# Tuning a nanobody against a Cellulomonas NIPSNAP domain-containing protein

Target sequence: MPRTVQLRRYTVKPHLLEEFLAWWQSRLVPTRTAFDFTVESAYLNRDALEFTWAVSAEGDADEFRRLEKIWMDSPERAALFDGIDDGWHDATDIALVEQLV

Starting nanobody: EVQLVESGGGLVQPGRSLTLSCAASGFDVEYAVMGWYRQAPGKQRELVAAIFLFKIKYADSVKGRFTISRDNAKNSIYLQMNSLRPEDTALYYCALNTNVRSTRVFEGFDYWGQGTQVTVSS

The site spans the target's helical stretch from W24 to F35, the loop and strand from D36 to V39, and helical residues E76 and L80. Numbering is sequential along each chain, not an antibody scheme. All structures and binding effects here are computed, not measured.

Each variant is built from the baseline, the best design so far, and compared with it. Mutations are always in the binder.

## F54D

F54, in CDR2, rests against target A34, F35 and E76. What does aspartate here do to target engagement?

Prediction: Probably far weaker engagement. No reliable pose emerges. Losing the ring and placing an acid near target E76 may both be costly.

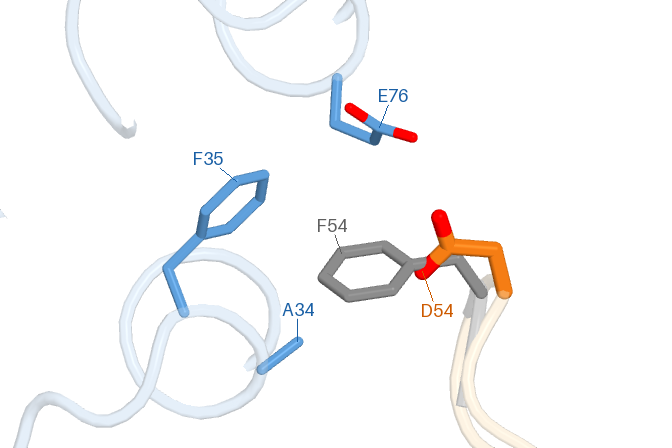
F54D laid onto the earlier pose, with the old side chain gray, the new one orange and target A34, F35 and E76 blue. Dashes in these pictures mark polar contacts in a single prediction; only those that persist from model to model count as bonds in the text.

## F54H

Histidine offers a smaller, more polar ring where F54 meets target A34, F35 and E76. Is this a better binder than the baseline?

Prediction: No, a much poorer one, with no dependable pose. This baseline may rely on phenylalanine's hydrophobic packing.

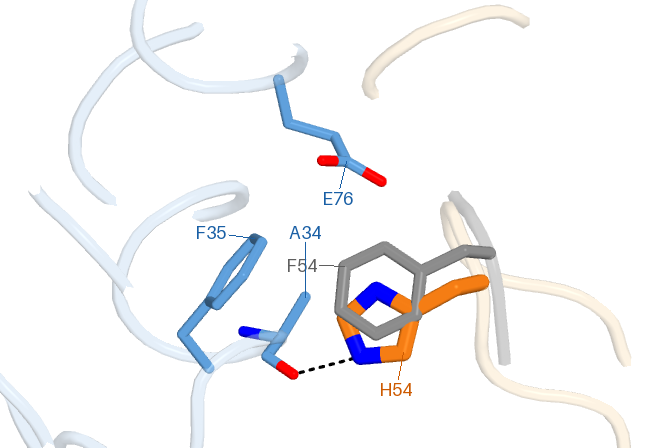
F54H beside target A34, F35 and E76.

## F54H+S102T

The same histidine is paired with threonine at CDR3's S102, which grazes target T33, F37 and T38. Is binding impaired?

Prediction: Yes, severely. The pose is uncertain, and threonine does not offset the histidine.

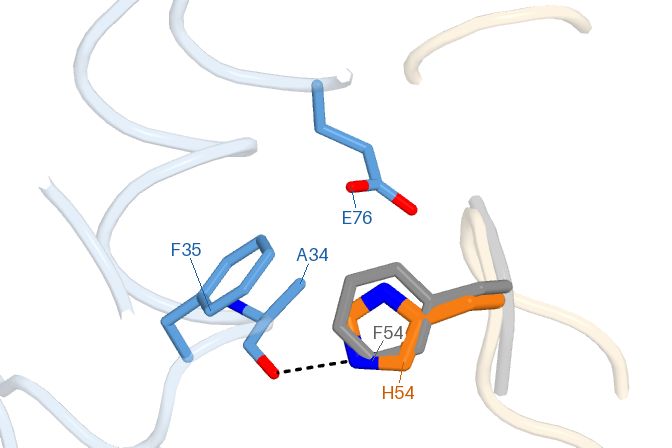
F54H from this pair, with target A34, F35 and E76.

## S102T

If only S102T is made, adding a methyl group beside target T33, F37 and T38, is the binder stronger or weaker?

Prediction: Neither; it is comparable. T102 only brushes target T33 and T38, and binder L53 loses contact with target A34. Threonine seems too peripheral to matter, and is not kept.

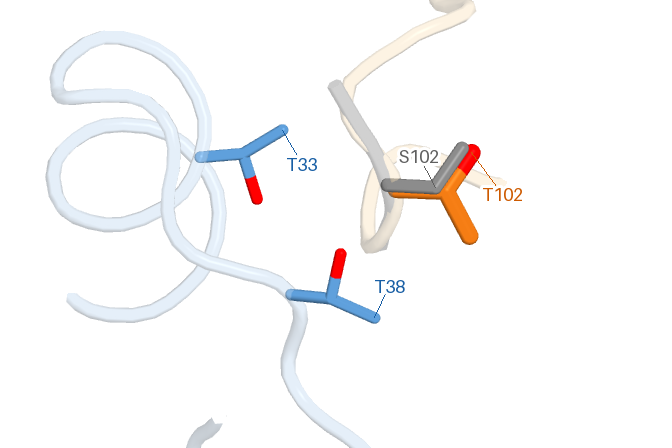
S102T beside target T33 and T38.

## R101W

R101, in CDR3, shares a backbone-to-backbone hydrogen bond with target V39. How does tryptophan affect engagement?

Prediction: Probably no change. W101 keeps that bond and packs against target W24, V29 and V39, while binder V100 trades packing on target T33 for a backbone hydrogen bond. The contacts do not explain the lack of gain, and R101 stays.

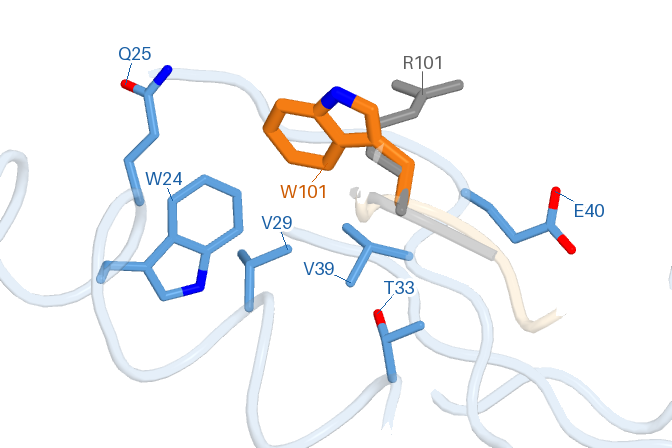
R101W among target W24, V29, V39 and their neighbors.

## F54H+N99Q

Histidine again replaces the ring touching target A34, F35 and E76, while glutamine replaces CDR3's N99, which has no consistent contact. Does this variant beat the baseline?

Prediction: No, it binds far more poorly. It cannot be placed reliably, just as with F54H alone.

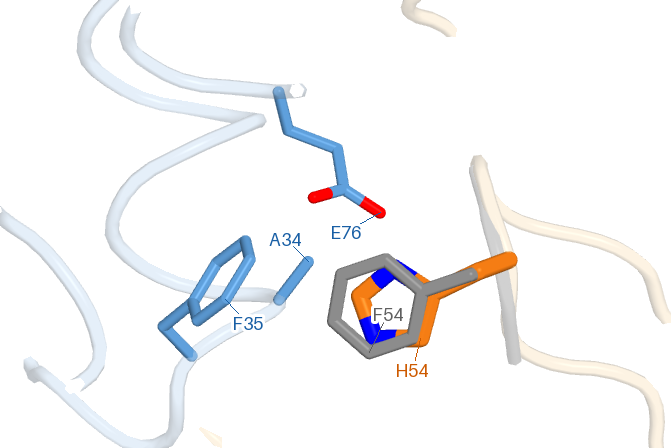
F54H near target A34, F35 and E76.

## Y31E+V105K

Y31, in CDR1, lies against target R27, P30 and L80, and CDR3's V105 skims target T33. Does making both charged impair binding?

Prediction: Yes, greatly, and no clear pose remains. Lost tyrosine packing is a plausible cause, but neither mutation is tested alone.

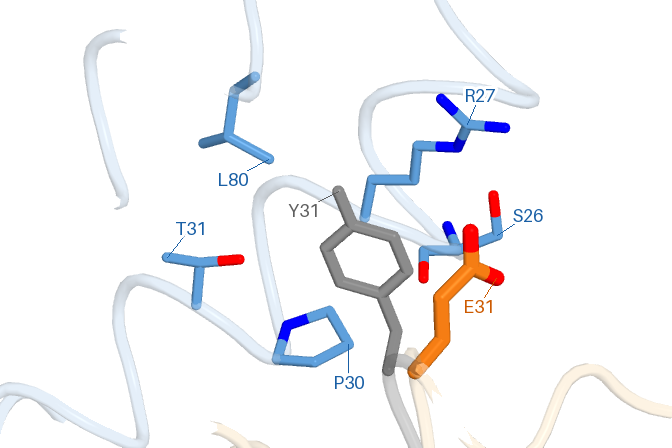
Y31E laid onto the earlier pose, near target R27, P30 and L80.

## R101K

Lysine retains the charge of R101, whose backbone bonds to target V39. Would you call the result stronger or weaker?

Prediction: Weaker, with an uncertain pose. The contacts do not explain this, since lysine could make the same backbone bond.

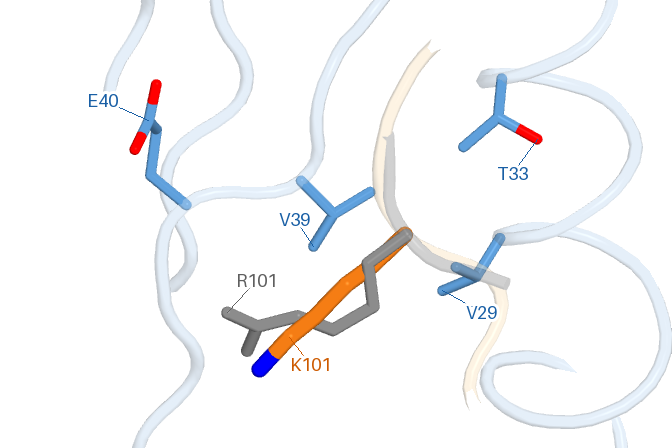
R101K with target V29, T33, V39 and E40.

## F52L+R101Y

F52, in CDR2, covers target P30, T33 and A34, while R101 bonds to target V39. What follows for engagement when they become leucine and tyrosine?

Prediction: Probably far stronger engagement. This variant becomes the baseline.

L52 keeps all three contacts, and Y101 packs against target V29 and V39 without the backbone bond. Binder V100 shifts its packing from target P30 and T33 to V29 and gains a backbone hydrogen bond to T33. Binder T103 reaches target T38, while binder K55 loses its hydrogen bond to target A34. The two loops may fit better together, but neither mutation can be credited alone.

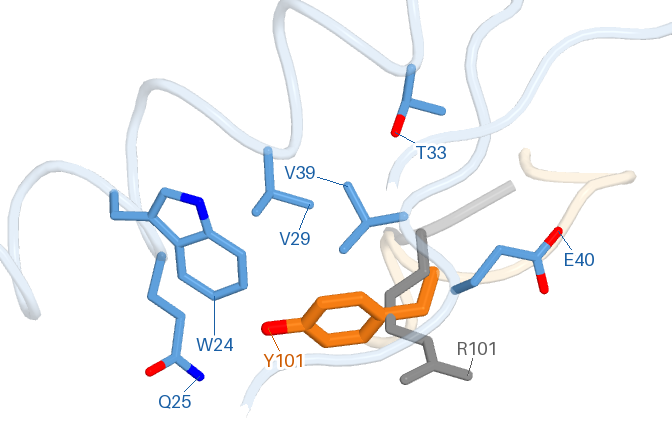
R101Y among target W24, Q25, V29, V39 and their neighbors.

## T103A

T103, in CDR3, now leans on target T38. Does trimming it to alanine give a better binder?

Prediction: Yes, a better one, and T103A joins the baseline. A103 nestles against target D36 and F37 and makes a backbone hydrogen bond to T38. Binder Y101 recovers its backbone bond with target V39, and binder V100 regains target P30. Binder L52 and L53 lose target T33 and A34, respectively. A smaller side chain probably lets CDR3 approach the target strand more closely.

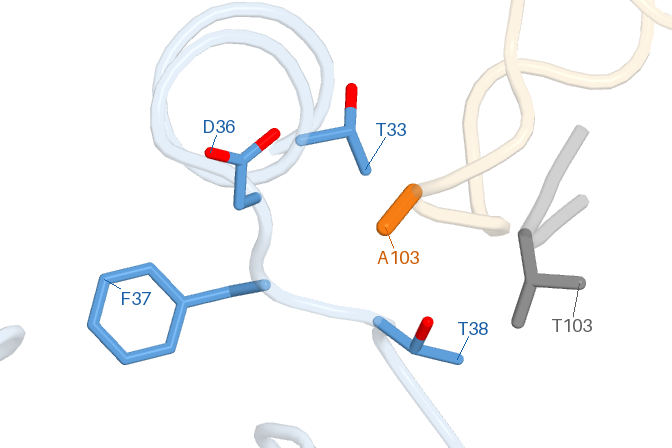
T103A with target T33, D36, F37 and T38.

## L53Y

L53, in CDR2, touches target T31. Is binding impaired by a bulkier tyrosine?

Prediction: Yes, it is impaired. Y53 keeps target T31 and adds E76, so the contacts alone do not explain the decline.

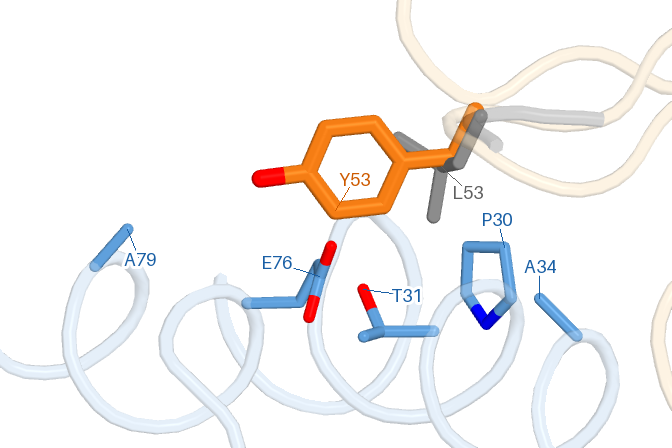
L53Y near target T31, A34 and E76.

## A103L

A103 sits against target D36 and F37, with a backbone bond to T38. With leucine here, is the binder stronger or weaker?

Prediction: Weaker. L103 instead packs against target R3 and T38. Binder Y101 loses hydrogen bonds to target Q25 and V39, and binder V100 loses target P30, although CDR2 regains some packing. The extra bulk likely pushes CDR3 off the strand.

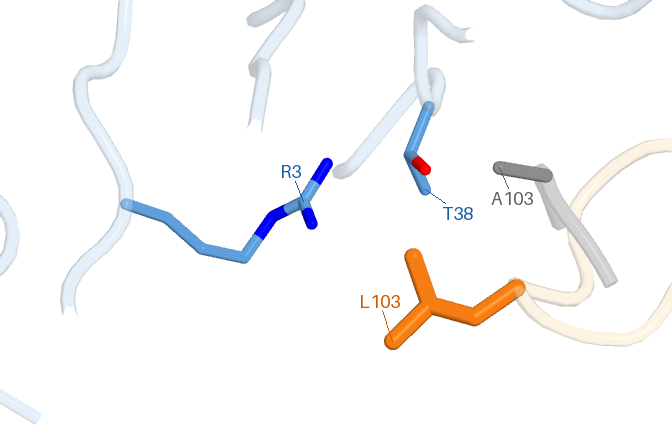
A103L with target R3 and T38, the old binder laid onto the new pose.

## L52Q

L52 rests on target P30 and A34. What does polar glutamine mean for engagement?

Prediction: Probably much weaker engagement. Q52 still touches target A34 and hydrogen-bonds to T33 and the P30 backbone, while binder A103 loses target F37. The new bonds may not repay the cost of taking an amide out of water.

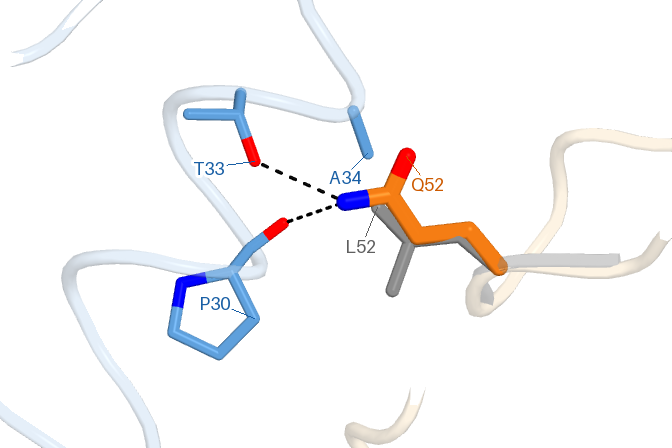
L52Q against target P30, T33 and A34.

## K55L

K55, in CDR2, touches target A34 and forms a salt bridge with D36. Is the leucine version a better binder?

Prediction: No, a far poorer one, lacking a reliable pose. Leucine cannot form the salt bridge, which suggests that this charge pair anchors the loop.

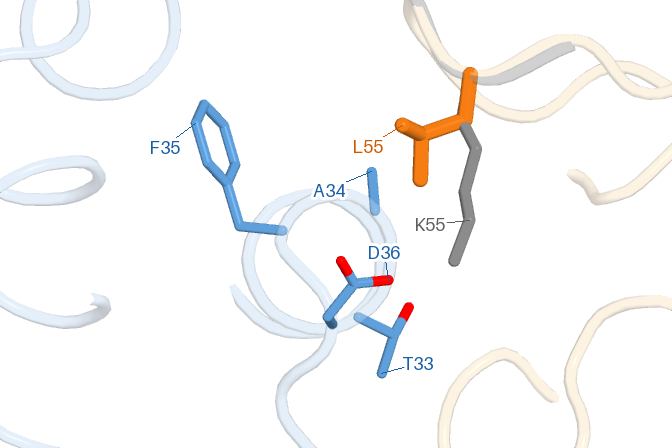
K55L laid onto the earlier pose, near target A34 and D36.

## L52Y+F54V

L52 contacts target P30 and A34, and F54 contacts target A34, F35 and E76. Does enlarging the first to tyrosine and shrinking the second to valine impair binding?

Prediction: Yes, severely, leaving no clear pose. Crowding at binder position 52, lost ring packing at 54, or both could be responsible.

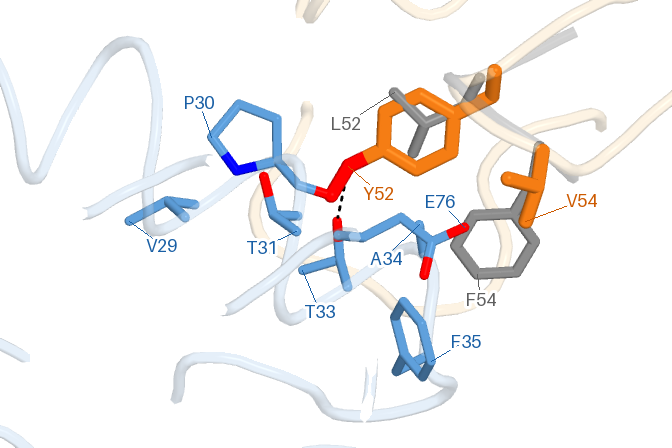
L52Y+F54V with target P30, A34, F35, E76 and their neighbors.

## Y31D+S102E

Y31 covers target R27, P30 and L80, while S102 grazes target T33, F37 and T38. If both become acidic, is the binder stronger or weaker?

Prediction: Much weaker, with no dependable pose. Lost aromatic packing or repulsion near target D36 might contribute; the pair cannot separate them.

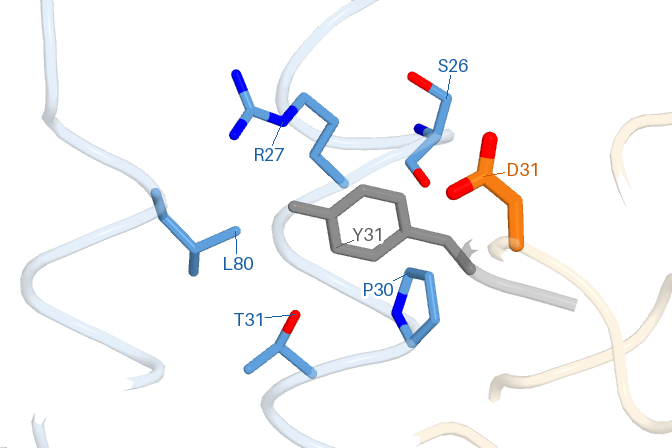
Y31D near target R27, P30 and L80.

## F54H+S102T

This pair now enters a baseline carrying F52L+R101Y+T103A. F54 still meets target A34, F35 and E76, and S102 skims target T33, F37 and T38. What happens to engagement?

Prediction: Probably no change, so the baseline stays. H54 keeps the packing and adds a hydrogen bond to the target A34 backbone. T102 remains peripheral, and binder L53 regains target A34. The improved interface may support a polar ring that the starting design cannot.

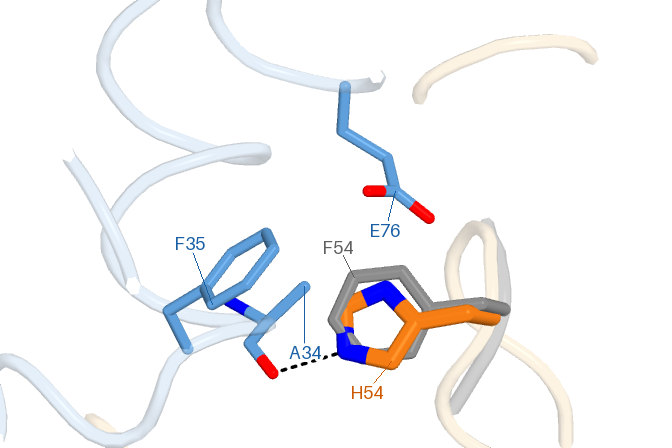
F54H alongside target A34, F35 and E76.

## L52E+S102H

Glutamate replaces L52 over target P30 and A34, and histidine replaces S102 beside target T33, F37 and T38. Is this a better binder than the baseline?

Prediction: No, a much poorer one that cannot be placed reliably. A charge on that nonpolar patch is a likely cause, given L52Q, though S102H may contribute.

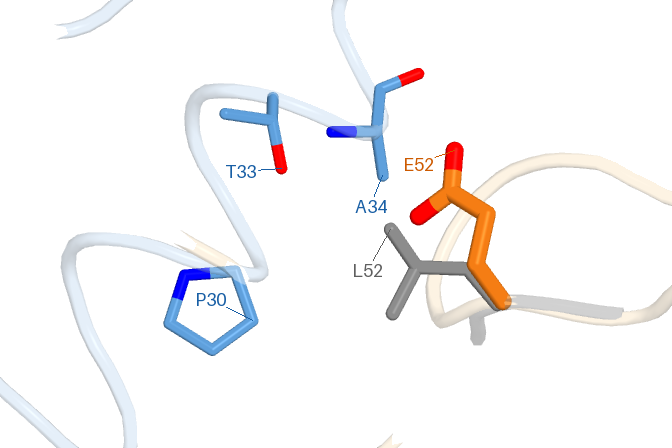
L52E laid onto the earlier pose, with target P30, T33 and A34.

## What this target wants

The best design is F52L+R101Y+T103A. It is predicted to bind far better than the start, with moderate confidence in its modelled interface.

Final sequence: EVQLVESGGGLVQPGRSLTLSCAASGFDVEYAVMGWYRQAPGKQRELVAAILLFKIKYADSVKGRFTISRDNAKNSIYLQMNSLRPEDTALYYCALNTNVYSARVFEGFDYWGQGTQVTVSS

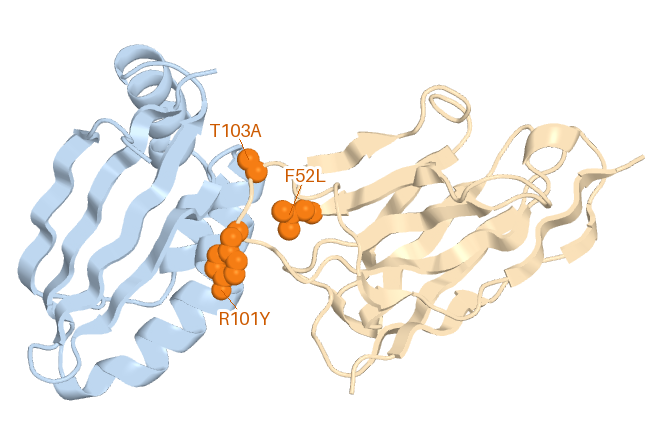
The final complex, with the target pale blue, the binder pale orange and the side chains of F52L+R101Y+T103A as orange spheres.

The predictions favor largely nonpolar cover for the target's helical surface: tyrosine at binder position 31, leucines at 52 and 53, and a ring at 54, with lysine at 55 pairing with target D36. Histidine at 54 is tolerated only in the improved background, and the evidence for Y31 comes from paired mutations.

In CDR3, they favor V100 against target V29 and P30, Y101 (introduced together with L52) against target W24, V29 and V39, and a small alanine at 103 that allows backbone bonding to the target strand. They disfavor glutamine or glutamate at binder position 52, aspartate at 54, lysine at 101, added bulk at 53 or 103, and loss of the charge at 55.